User: What chemical problem does a nanobody face on this Fe2+/Zn2+ uptake regulation protein from Eubacteriales?

Target: MNYSKQRETIYKILSGTKSHPTAEWIYEETKKVLPSVSLGTVYRNLGMLETAGLVKKVSTTLDTEHYDADVSPHAHFVCLKCGRIFDIFCDFDEVNKAATLKGFRTLSAELTATGCCPDCAHQIDTSDGLSSENI

Starting nanobody: QVQLVESGGGLVQAGGSLRLSCAASGFTGLIVYMAWYRQAPGKEREWVAAINTFNGVPRYADSVKGRFTISRDNAKNTVYLQMNSLKPEDTAVYYCNVRTLSDDSGRPEYWGQGTQVTVSA

Expert: It has to cover the target's greasy Tyr11, Leu54 and Val71 while accommodating charged neighbours such as Arg7, Glu8 and Asp70, across both helices and loops. All structures and outcomes here are model predictions, so experiments might tell a different story. Numbering is sequential along each chain, not by an antibody scheme.

User: The binder's Asn52 in CDR2 hydrogen-bonds to target Tyr11 and Ser15, and its Asp104 in CDR3 grazes Arg7 and Met48. Does Asn52 to His with Asp104 to Tyr make a better binder?

Expert: No, a poorer one is predicted, with no reliable placement on the target. Histidine may fit those hydrogen bonds badly, but either mutation could be responsible.

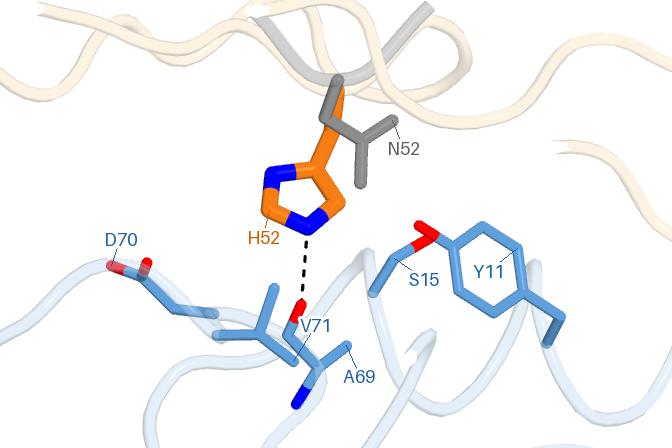
Asn52 to His near target Tyr11, Ser15 and Asp70, with the old side chain gray, the new one orange and target residues blue. Dashes in these pictures mark polar contacts in a single prediction; only those that persist from model to model count as bonds in the text.

User: Glu109 in CDR3 makes no lasting target contact. Does Glu109 to Asn strengthen, weaken or preserve binding?

Expert: It strengthens it, by this estimate, and the mutant becomes the parent sequence. Asn109 makes no lasting contact either. The binder's Arg59 now packs against target Asp70 but nears the like-charged Lys18, while its Ser102 loses a backbone hydrogen bond to Arg7. These shifts don't clearly explain the gain.

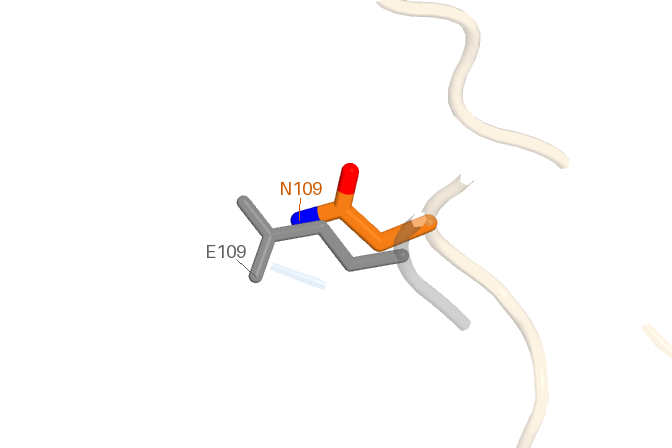
Glu109 to Asn, with no target residue close enough to draw.

User: Leu30 in CDR1 rests against target Glu8. How does Leu30 to Pro change affinity?

Expert: It probably leaves it unchanged, so the parent sequence stays. Proline lies against target Tyr3 instead, perhaps trading one modest contact for another.

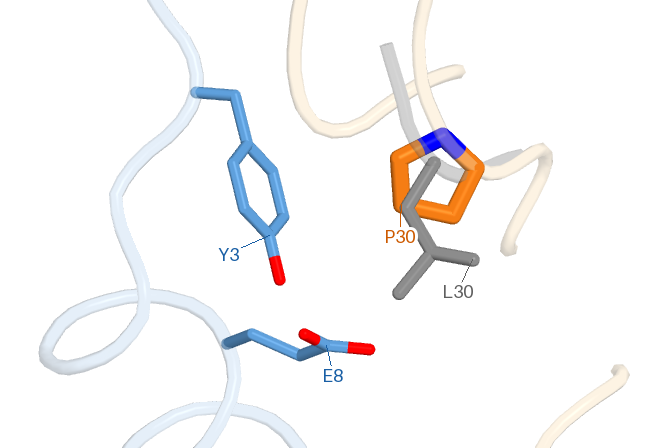
Leu30 to Pro beside target Tyr3 and Glu8.

User: In CDR3, Leu101 lies against target Arg7 and Glu8, and Asp104 brushes Asn2. Is Leu101 to Phe with Asp104 to Trp expected to increase affinity?

Expert: No, a large decrease is expected, and the binding mode becomes uncertain. Two bulky rings may crowd the loop against the target's helix, though their effects can't be separated.

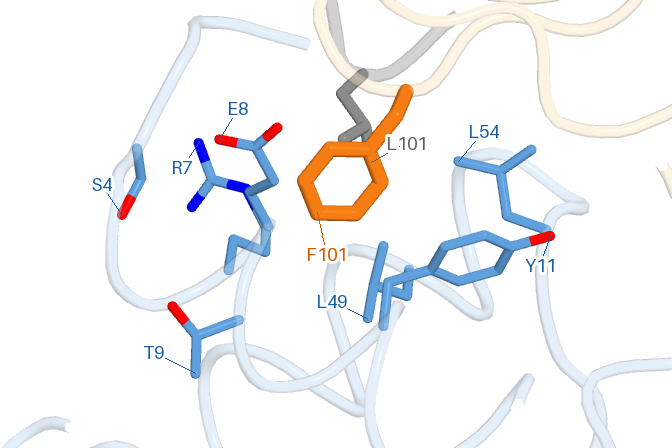
Leu101 to Phe among target Arg7, Glu8, Tyr11 and Leu54.

User: Thr100 in CDR3 only skims target Leu54. Would you expect Thr100 to Val to help the binder engage?

Expert: No, predicted engagement seems unaffected, and threonine stays. Valine has a similar shape and skims Leu54 too. The binder's Ser102 regains its bond to Arg7, while its Phe54 leaves Glu8 and its Arg59 eases away from Asp70 and Lys18.

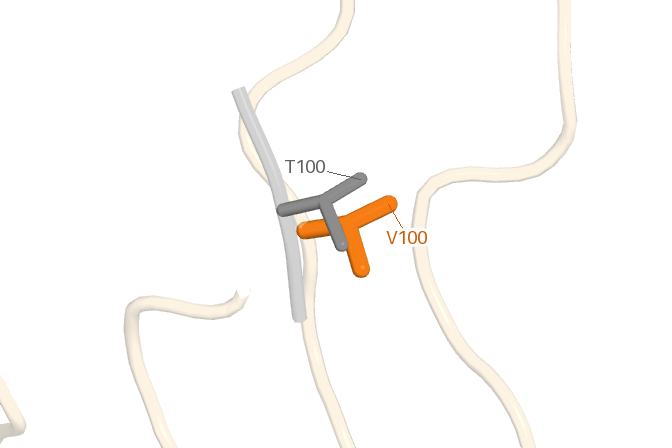
Thr100 to Val, with no target residue in drawing range.

User: Arg99 in CDR3 hydrogen-bonds to the backbone of target Gly53 and leans on Leu54. Say what Arg99 to Ser does to the interaction.

Expert: It loosens it greatly in the prediction, leaving no dependable complex. Serine is probably too short to reach Gly53 or cover Leu54.

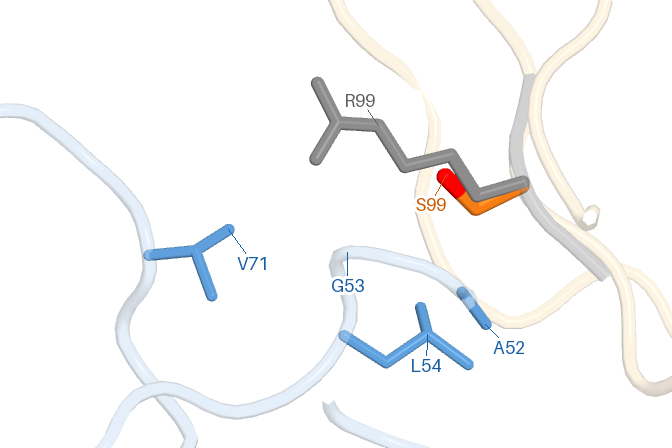
Arg99 to Ser, laid onto the parent sequence's pose, near target Gly53 and Leu54.

User: The binder's Phe54 in CDR2 sits against target Glu8, Tyr11 and Lys12. Does Phe54 to Asp give a better binder?

Expert: No, the two are predicted to be on par, so phenylalanine stays. Aspartate keeps the Lys12 contact and hydrogen-bonds to target Ser15, which the binder's Asn52 releases. A polar contact beside a positive lysine may make up for the lost ring.

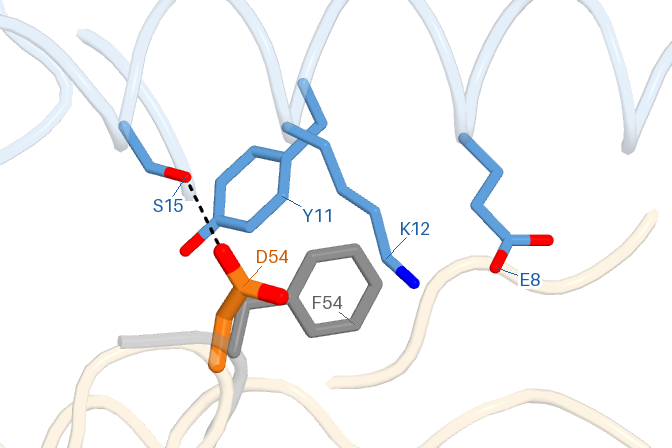
Phe54 to Asp beside target Glu8, Tyr11, Lys12 and Ser15.

User: Ser105 in CDR3 has no persistent partner on the target. What is your best estimate for Ser105 to Gln?

Expert: Binding is preserved, by this estimate, and the parent sequence is unchanged. Glutamine finds no partner either, so its extra length seems to offer nothing.

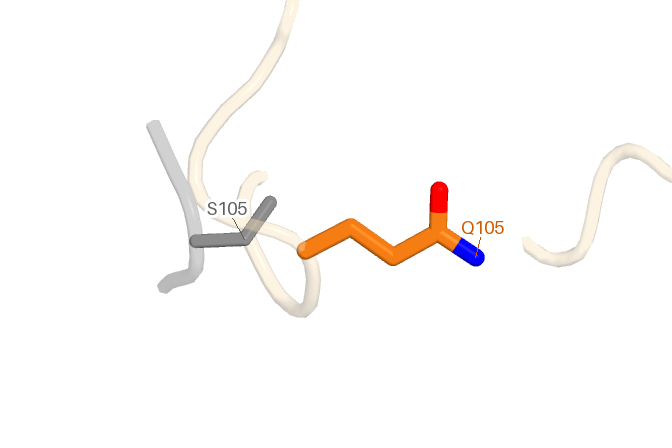
Ser105 to Gln, with no target residue near enough to show.

User: Ser102 in CDR3 lightly touches target Arg7. How does Ser102 to Leu change affinity?

Expert: It probably lowers it, and the model cannot settle on a complex. A large greasy group may suit the polar surroundings near the target's N-terminus poorly.

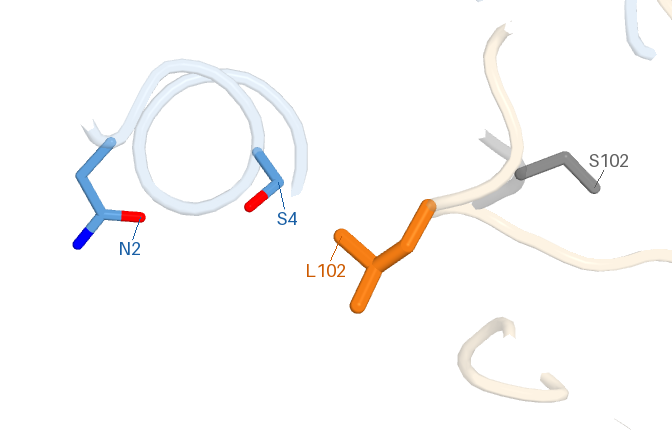
Ser102 to Leu near target Asn2 and Ser4.

User: Tyr33 in CDR1 nestles against target Leu54 and Val71. Is Tyr33 to Trp expected to raise affinity?

Expert: No, a steep drop is expected, with no trustworthy docked structure. The patch is hydrophobic, but tryptophan's double ring may be too wide for it.

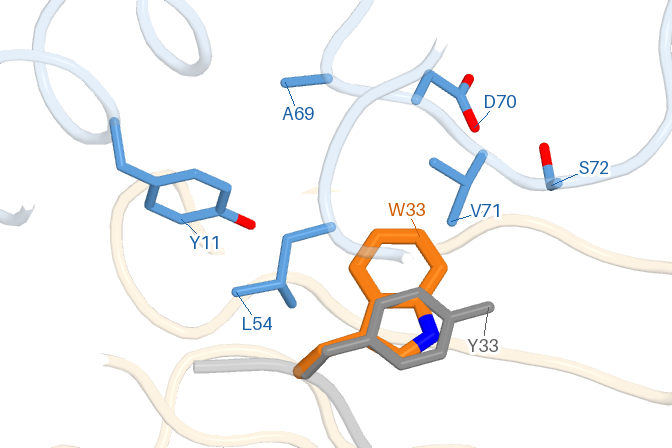
Tyr33 to Trp among target Tyr11, Leu54, Val71 and Ser72.

User: The binder's Arg99 holds target Gly53 and Leu54, while its Ser102 grazes Arg7. Would Arg99 to Trp with Ser102 to Asn help engagement?

Expert: No, it should hinder it severely, and the predicted placement is unreliable. Tryptophan, like serine, lacks arginine's long, flexible reach to the Gly53 backbone, although Asn102 may share the blame.

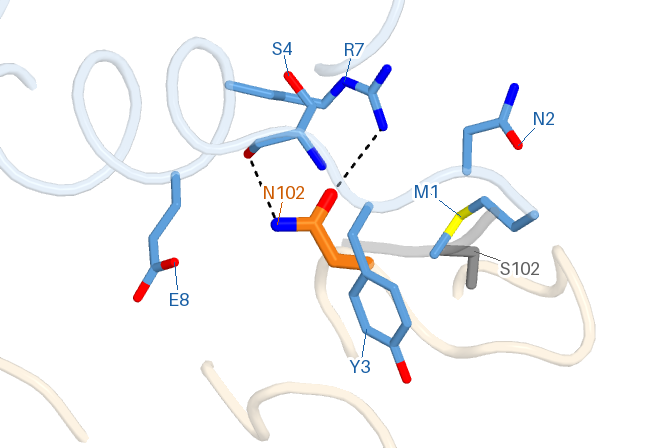
Ser102 to Asn near target Asn2, Ser4 and Arg7.

User: Arg59 in CDR2 forms a salt bridge with target Asp70, contacts Ser72 and Phe89, and sits near Lys18. What does Arg59 to Phe do to the interaction?

Expert: It loosens it sharply in the model, and no convincing complex emerges. Phenylalanine removes any repulsion from Lys18, but losing the salt bridge probably costs much more.

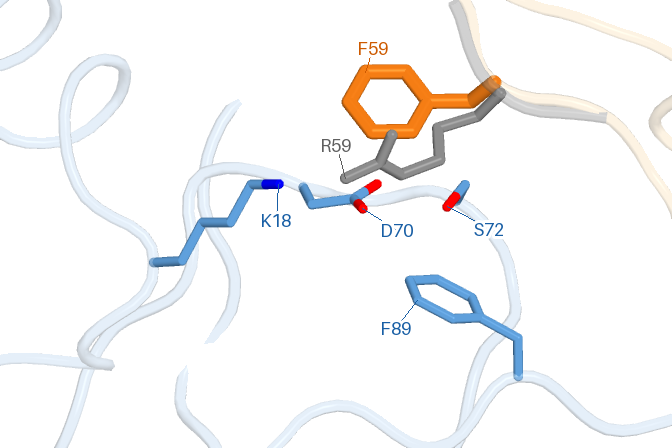
Arg59 to Phe, laid onto the parent sequence's pose, near target Lys18, Asp70, Ser72 and Phe89.

User: Val32 in CDR1 presses against target Tyr11 and Leu54. Is the Val32 to Met mutant a better binder?

Expert: No, it is predicted to be poorer, and its position on the target is unclear. There may be too little room for a longer side chain.

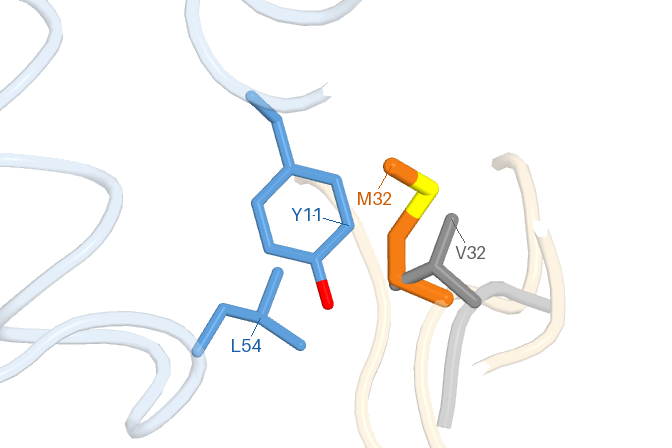
Val32 to Met beside target Tyr11 and Leu54.

User: The binder's Leu30 still rests on target Glu8, and its Ser105 has no partner. Does Leu30 to Pro with Ser105 to Pro strengthen, weaken or preserve binding?

Expert: It strengthens it, by this estimate, and both mutations enter the parent sequence. Neither proline keeps a lasting target contact, and the binder's Arg59 moves away from Lys18. Pro30 alone was neutral, which points to Pro105 or the combination, perhaps through stiffer loops.

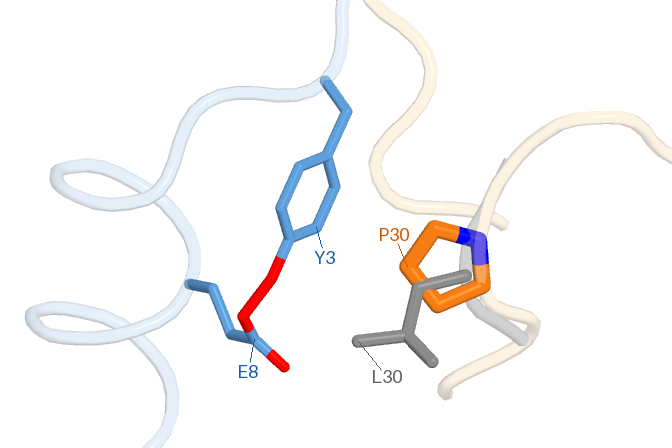
Leu30 to Pro, from the double mutant, near target Tyr3 and Glu8.

User: The binder's Ser102 still just brushes target Arg7. How does Ser102 to Gly change affinity?

Expert: It probably lowers it, so serine stays. Glycine loses the touch on Arg7, and the binder's Asn52 loses its bond to Ser15, though its Tyr33 gains one to Ser72. Since leucine also fared worse, a small polar side chain may best support this loop's shape.

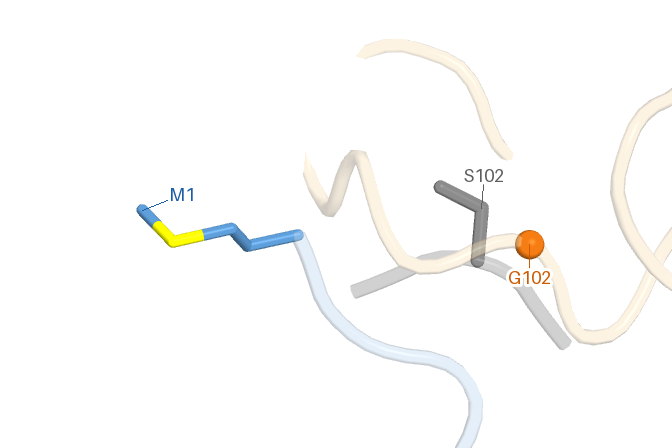
Ser102 to Gly near target Met1.

User: The binder's Val32 remains against target Tyr11 and Leu54. Is Val32 to Gly expected to increase affinity?

Expert: Yes, a large increase is expected, and this mutant becomes the parent sequence. The Gly32 backbone hydrogen-bonds to target Tyr11. The binder's Tyr33 also bonds to Ser72, its Arg99 packs against Gly53, and its Asp103 makes a backbone-to-backbone bond with Asn2. Removing the side chain probably lets the binder sit closer, consistent with methionine's poorer result.

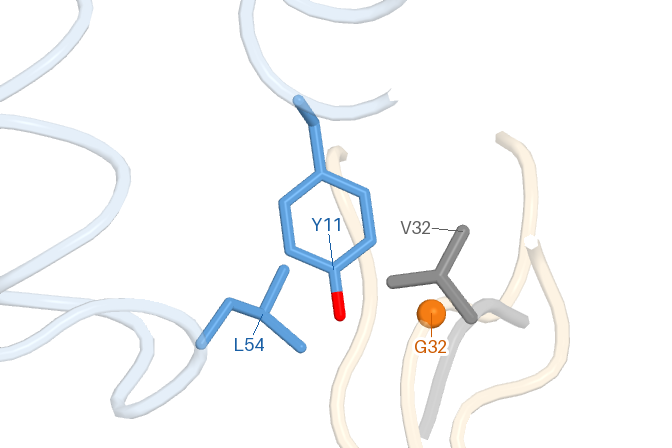
Val32 to Gly beside target Tyr11 and Leu54.

User: Which design comes out best overall?

Expert: The one carrying Leu30 to Pro, Val32 to Gly, Ser105 to Pro and Glu109 to Asn. It is predicted to bind far better than the start, with a confidently modelled interface.

Final nanobody: QVQLVESGGGLVQAGGSLRLSCAASGFTGPIGYMAWYRQAPGKEREWVAAINTFNGVPRYADSVKGRFTISRDNAKNTVYLQMNSLKPEDTAVYYCNVRTLSDDPGRPNYWGQGTQVTVSA

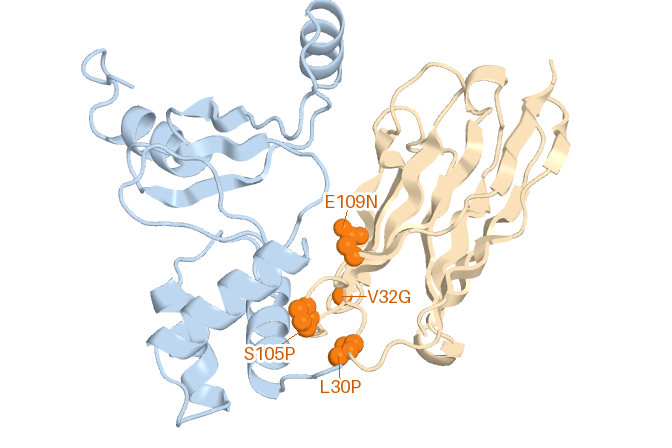
The whole final complex, with the target pale blue, the binder pale orange and side chains that differ from the start as orange spheres.

User: So what does this target want from a binder?

Expert: The predictions favor two arginines on the binder: Arg59 to pair with target Asp70, and Arg99 to reach the Gly53 backbone and cover Leu54. They favor glycine at binder position 32, whose backbone meets Tyr11, and tyrosine at 33, against Val71 and Ser72.

Along the target's helix, the best model uses polar Asn52 to bond to Tyr11 and Ser15, greasy Leu101 against Glu8, Tyr11 and Leu54, and acidic Asp103 to pair with Arg7, though none is tested alone. Binder position 54 accepts phenylalanine or aspartate, and 102 prefers serine. Away from direct contact, Asn109 is favored, as are the two prolines together.

The predictions argue against replacing either arginine, adding bulk at 32, 33 or 102, or stripping 102 to glycine. Both mutants with an aromatic ring at 104 also fare worse, though each carries a second mutation.